Q: What is the target?

A: It is an SRPBCC domain-containing protein, or possibly one domain of it.

Q: The target sequence is: MKTVRTEITIHAPAEKIWNILMDFEQYPYWNPFIKKISGEKKQHGKLEAFIQPEGQSGMRFRPTIQKYEPNREFQWLGNLWFSGIFDGRHSFKLIPLENGSTLFIHAEQFTGLLVTPLWRMLYAPTLKGFESMNVALKQRAETL

The starting binder, a 65-residue miniprotein, is: QSEEIEAIAEAIARLLLHNMGGDPDDPKFRKAMLAAVKKLAKEMGDDHEEILEELEELEEEAEEQ

Backbone model:
């Protein structure tokens, strides 16, 4: 199992950030990494997402929501064709801080046949995409 | 061998980067990708026999389309 994990402190309450994360129709206007997302916002809900790291063609994913905990955590699991090839568990986690800010944790756990051989080519674009999204989310949450 | 695994992994990464429109279910992408992933599974050893069987079934289905 290989993991990409990023953090950013956002000067906004968790509820405000959650509402931005759940407003799927607005993603094309602010999110530099997840360009489009739609689907059922509930545990076991099906999503369709288009993820495009900077400088790449992008890819469609059709994951299933694994965790849907309002104001706390949103997690989905996707795979290439079937489990065991290339599986990604993508998560957004919100932790309220004492000063009224929120720690946003953006992570993905990769498993499957392709992960180890491709890791050198996967890591940097994924990390850069997460960090770009984190900054854009911070900017949007702090200005709305 | 390690060098063969790395070469196949690079080919898979190039397929992912050049996937027009980014749909893993696109027939041309799926066919090329299945062949490369199956080859990688064989090079990575015996622990992948169940995956190989499923990949071969998917490959046969794609050729029938």
């Amino acid at each position: 199992m290989k993991t990409v994990r990023t953090e950013i402190t956002i000067h906004a309450p968790a509820e405000k950030i959650w509402n931005i994360l759940m407003d799927f129709e607005q993603y094309p206007y602010w999110n530099p990494f997840i360009k489009k997302i739609s689907g059922e916002k509930k545990q076991h809900g099906k999503l369709e997402a288009f993820i495009q790291p900077e400088g790449q063609s992008g890819m469609r994913f059709r994951p299933t929501i694994q965790k849907y905990e309002p104001n706390r955590e949103f997690q989905w699991l996707g795979n290439l064709w079937f489990s065991g090839i290339f599986d990604g568990r993508h998560s957004f986690k919100l932790i309220p801080l004492e000063n009224g800010s929120t720690l946003f944790i953006h992570a993905e756990q990769f498993t499957g046949l392709l992960v180890t051989p491709l890791w050198r080519m996967l890591y940097a674009p994924t990390l850069k995409g997460f960090e770009s999204m984190n900054v854009a989310l911070k900017q949007r949450a702090e200005t709305l | 061998q390690s060098e063969e695994i790395e070469a196949i992994a690079e080919a898979i990464a190039r397929l992912l980067l050049h996937n027009m429109g980014g749909d893993p279910d696109d027939p041309k992408f799926r066919k090329a990708m299945l062949a490369a992933v199956k080859k990688l599974a064989k090079e990575m050893g015996d622990d992948h026999e169940e995956i190989l069987e499923e990949l071969e079934e998917l490959e046969e289905e794609a050729e029938e389309q």

Where do they meet?

A: On a largely hydrophobic target surface: a helical stretch including Leu114, Pro117 and Met121, loops bearing Gln56, Trp81 and Phe82, and a strand carrying Met59 and Arg60. The binder uses three helices and their connecting loops. All structures and binding effects here are computed and may be mistaken.

Q: With that binder as the baseline, what do Ile5Pro in helix 1 and Leu34Asp in helix 2 do?

A: Predicted affinity decreases sharply, and no reliable pose emerges. Ile5 only grazes target Pro117, while Leu34 rests against target Trp81. Proline may disturb the helix, and aspartate puts charge where a greasy contact was; either could be responsible.

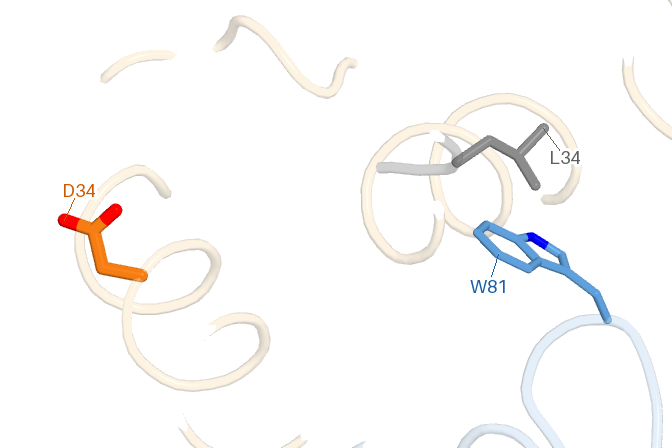
Leu34Asp is overlaid on the earlier pose near target Trp81, with the old side chain gray, the new orange and target residues blue. Only one of the repeated predictions is pictured each time, with dashes for its possible hydrogen bonds; a bond that most other predictions lack is treated as absent in the text.

Q: What about Ile51Ala, Glu54Val and Leu58Asn in helix 3?

A: This variant scores below the baseline. All three original residues touch target Phe82, and Leu58 also reaches target Trp81. Only Ala51 keeps a steady contact, so thinner coverage of these rings probably costs more than new contacts nearby repay.

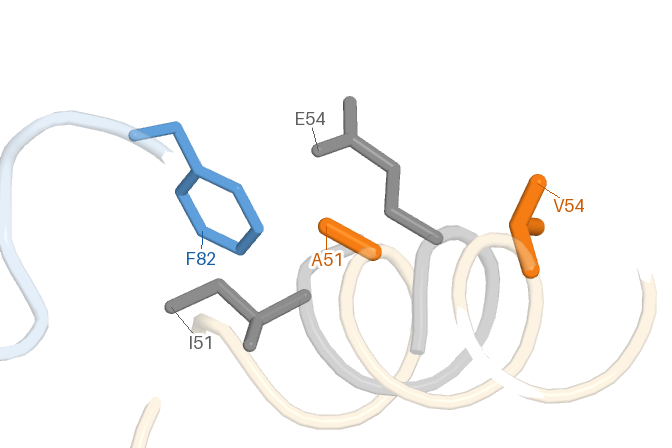
Ile51Ala and Glu54Val appear near target Phe82, with the old binder overlaid on the new pose.

Q: And Ala13Lys, Asp23Arg and Met44Arg?

A: They are expected to hurt badly, leaving the pose uncertain. Positive charges replace helix 1's contact with target Met121, a loop's salt bridge to target Arg62, and helix 2's contacts with target Leu113 and Pro117. Each is a plausible mismatch.

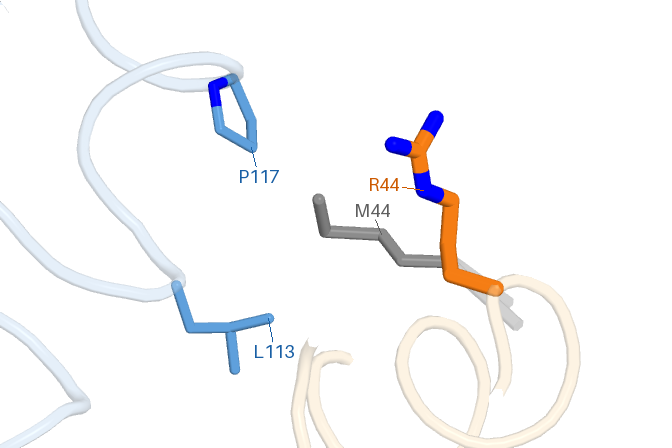
Met44Arg is overlaid on the earlier pose beside target Leu113 and Pro117.

Q: What does Leu17Phe, late in helix 1, do?

A: Predicted affinity increases, making this the new baseline. Leucine touches target Gln56; phenylalanine keeps that contact, reaches target Leu122 and adds a backbone hydrogen bond to target Ser57. The larger ring seems to fill available hydrophobic space.

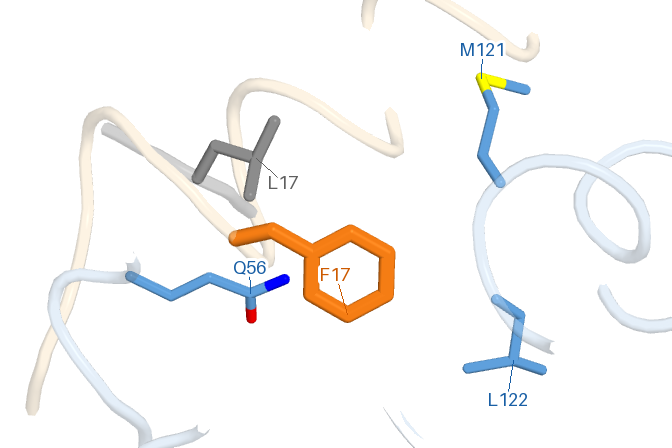
Leu17Phe is shown with target Gln56, Met121 and Leu122.

Q: How does Leu40Glu in helix 2 fare?

A: It is expected to be a much weaker binder, with no dependable pose. Leu40 lies against target Pro117, whose nonpolar ring offers a carboxylate nothing in return for shedding water.

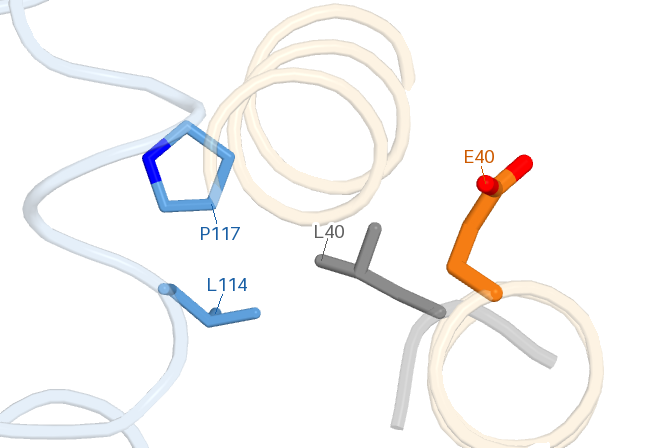
Leu40Glu is overlaid on the earlier pose near target Leu114 and Pro117.

Q: What about Glu10Phe, Leu16Trp and Ala41Asp?

A: The variant scores far below the baseline and cannot be placed reliably. In helix 1, Glu10 pairs with target Arg120 and touches target Met121, while Leu16 meets target Met59. Helix 2's Ala41 brushes target Leu113. The lost salt bridge, added bulk or new charge could each contribute.

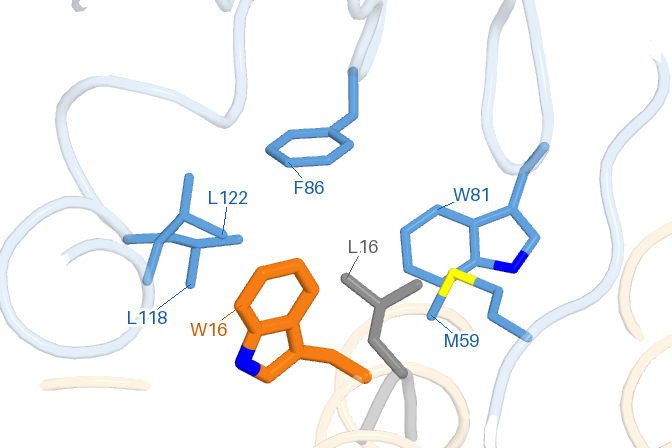
Leu16Trp is shown among target Met59, Trp81, Phe86, Leu118 and Leu122.

Q: And Glu10Asp with the loop change His48Tyr?

A: Predicted affinity decreases greatly. The shorter Asp10 loses the salt bridge to target Arg120 and scarcely reaches target Met121. Tyr48 keeps histidine's contact with target Leu113, but contacts with target Met59, Leu80 and Trp81 are lost elsewhere.

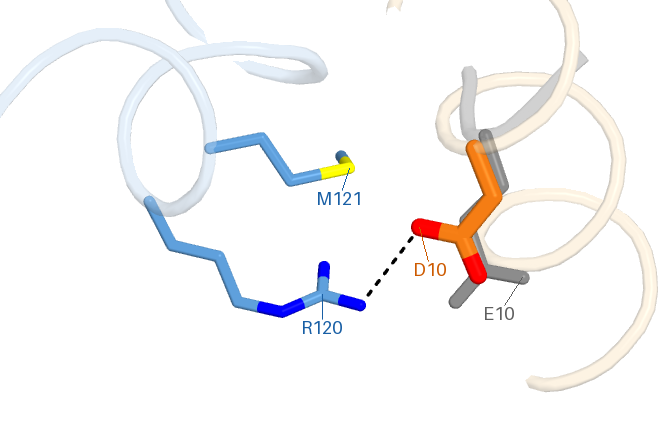
Glu10Asp is shown with target Arg120 and Met121.

Q: What does Glu10Asp do alone?

A: It scores about level, so the baseline stays. The same salt bridge disappears, suggesting it is dispensable, while binder Pro24 gains a backbone hydrogen bond to target Trp81. The previous drop therefore seems to involve His48Tyr or the pairing.

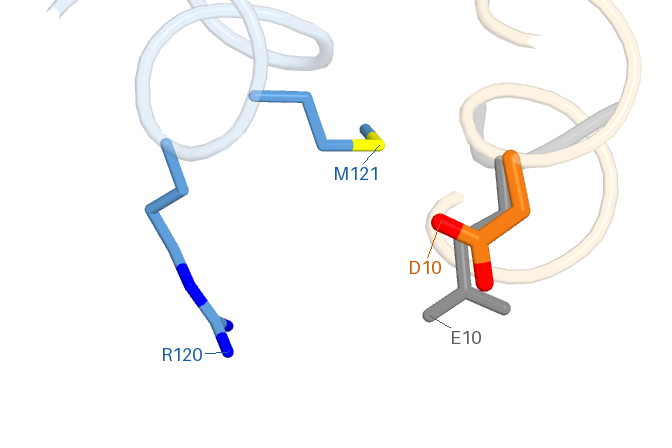
Glu10Asp appears beside target Arg120 and Met121.

Q: How about Ala13Val and Leu34Trp?

A: These are expected to hurt severely, and the pose becomes unreliable. Ala13 sits against target Met121 and Leu34 against target Trp81. Both replacements are hydrophobic but larger, so crowding at either position is possible.

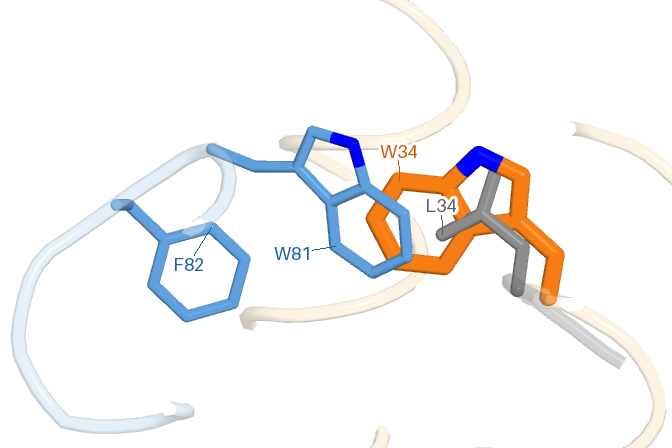
Leu34Trp is overlaid on the earlier pose near target Trp81 and Phe82.

Q: What about Met33Leu in helix 2 with Glu54Arg in helix 3?

A: The pair is expected to help and joins the baseline. Leu33 retains contact with target Leu80 and Trp81, and Arg54 with target Phe82. Binder Pro24 gains the hydrogen bond to target Trp81, while Leu58 leaves target Phe82. Leucine may fit more snugly, or arginine may favor the aromatic ring; their effects are not separated.

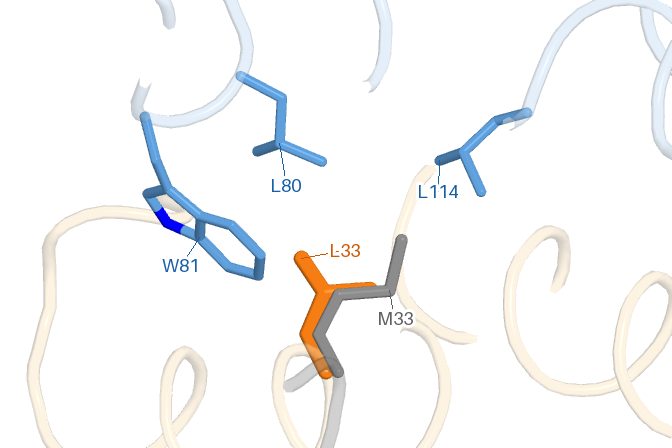
Met33Leu is shown with target Leu80, Trp81 and Leu114.

Q: And Ala9Pro with Phe17Tyr, both in helix 1?

A: Predicted affinity decreases steeply. Pro9 still touches target Pro117. Tyr17 trades target Gln56 for Met59 and adds a backbone hydrogen bond to target Gly58, while helix 2 loses contacts with target Leu80 and Trp81. A proline-distorted helix or an awkwardly placed hydroxyl could explain the drop.

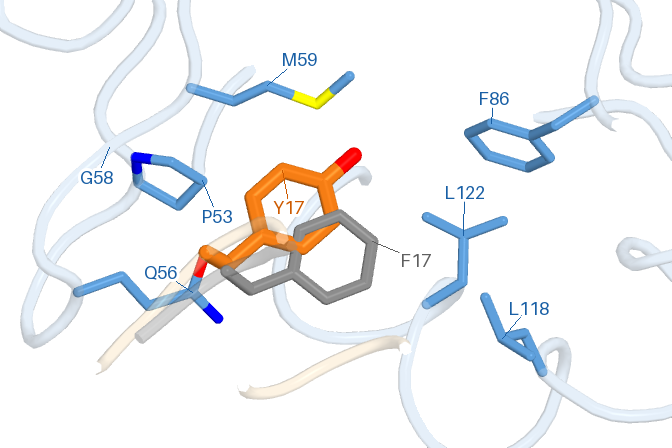
Phe17Tyr is shown among target residues including Gln56, Gly58, Met59 and Leu122.

Q: What does reversing a charge with Glu10Lys do?

A: Predicted affinity is essentially unchanged, and the baseline stands. Glu10 here only touches target Met121, as lysine does, so its charge appears unimportant.

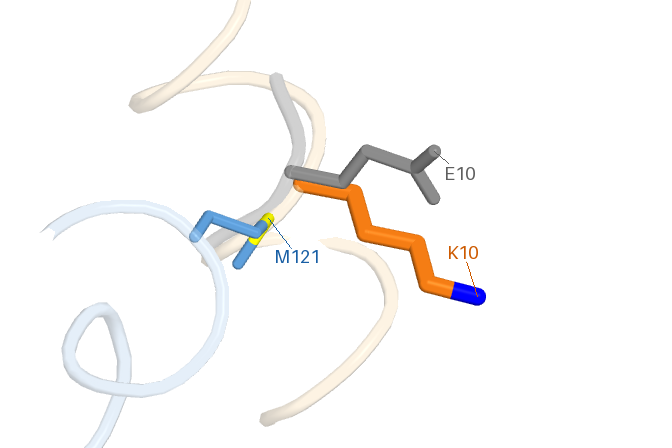
Glu10Lys is shown beside target Met121.

Q: And Ile12Ala in helix 1?

A: This is expected to be a far weaker binder. Ile12 nestles against target Leu114 and Leu118, whereas alanine holds neither and probably leaves a gap. Binder Leu40 also loses target Pro117.

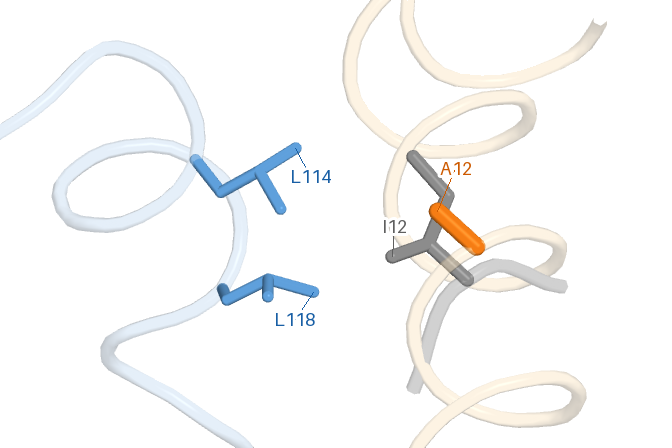
Ile12Ala is shown with target Leu114 and Leu118.

Q: What about the loop changes Met20Pro, Asp25Asn and His48Tyr?

A: The variant scores above the baseline and replaces it. Pro20 drops a faint contact with target Ser57, and Asn25 swaps a salt bridge to target Arg62 for a hydrogen bond to target Trp81. Tyr48 stays against target Leu113, which binder Leu40 now reaches too. No single change earns the credit, but Tyr48 is evidently tolerated in this setting.

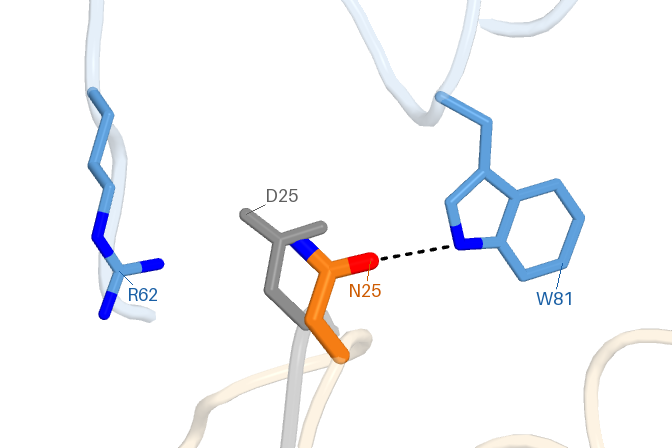
Asp25Asn is shown with target Arg62 and Trp81.

Q: How does Gln1Leu at the binder's tip fare?

A: It scores about the same and is not kept. Leucine reaches target Pro117 where glutamine has no lasting contact, but a potentially mobile terminus may gain little from that.

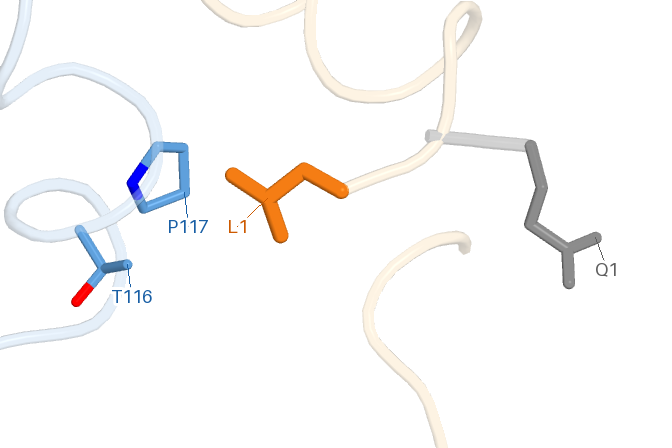
Gln1Leu appears near target Thr116 and Pro117, with the old binder overlaid on the new pose.

Q: And Asn19Gly with Asp46Pro, both in loops?

A: Predicted affinity increases, and both enter the baseline. Asn19 skims target Ser57 and Gly58, whereas Gly19 makes a backbone hydrogen bond to that serine. Binder Gly22 gains one to target Gly58, and Phe17 gains contacts with target Met121 and Leu122. Position 46 has no steady contact either way. Glycine may ease one turn, or proline stiffen the other.

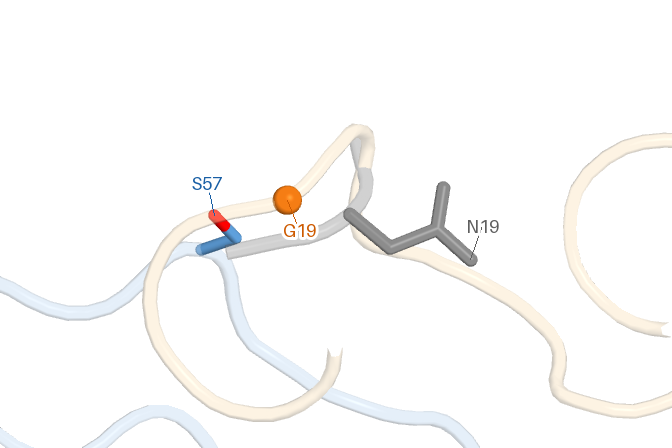
Asn19Gly is shown beside target Ser57.

Q: What about Arg30Gln in helix 2 and Ala62Val in helix 3?

A: They are expected to make little difference and are not kept. Gln30 touches target Trp81 as arginine does, position 62 stays off the interface, and binder Ile51 loses target Phe82.

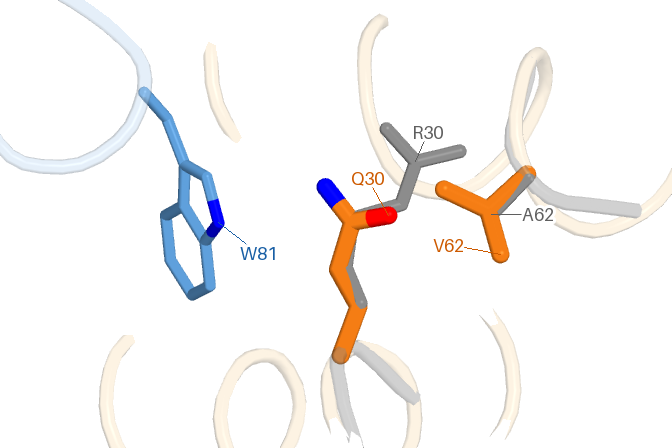
Arg30Gln and Ala62Val are shown with target Trp81.

Q: Which design is best overall?

A: The current baseline, carrying Leu17Phe, Asn19Gly, Met20Pro, Asp25Asn, Met33Leu, Asp46Pro, His48Tyr and Glu54Arg. It scores far above the start, with a confidently predicted interface.

Its sequence is: QSEEIEAIAEAIARLLFHGPGGDPNDPKFRKALLAAVKKLAKEMGPDYEEILERLEELEEEAEEQ

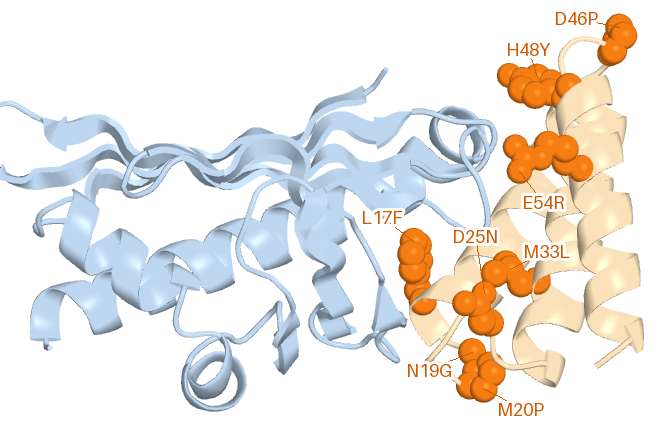
The final complex shows the target in pale blue, the binder in pale orange and side chains differing from the start as orange spheres.

Q: What does this target want from a binder?

A: The predictions favor closely fitted hydrophobic side chains. Single changes make the clearest case: substantial Ile12 against target Leu114 and Leu118, aromatic Phe17 beside target Leu122, and nonpolar Leu40 against target Pro117.

Combined changes suggest keeping Ala13 small, leucines at 33, 34 and 58 around target Trp81, and Ile51 and a long side chain at 54 against target Phe82. They also favor a binder loop whose Gly19 and Gly22 form backbone hydrogen bonds along target Ser57 to Arg60. Charge at binder position 10 seems to matter little.

The predictions argue against shrinking Ile12 or putting a charge on the hydrophobic face and, more tentatively, against extra bulk at 13 or 34 and prolines within helix 1.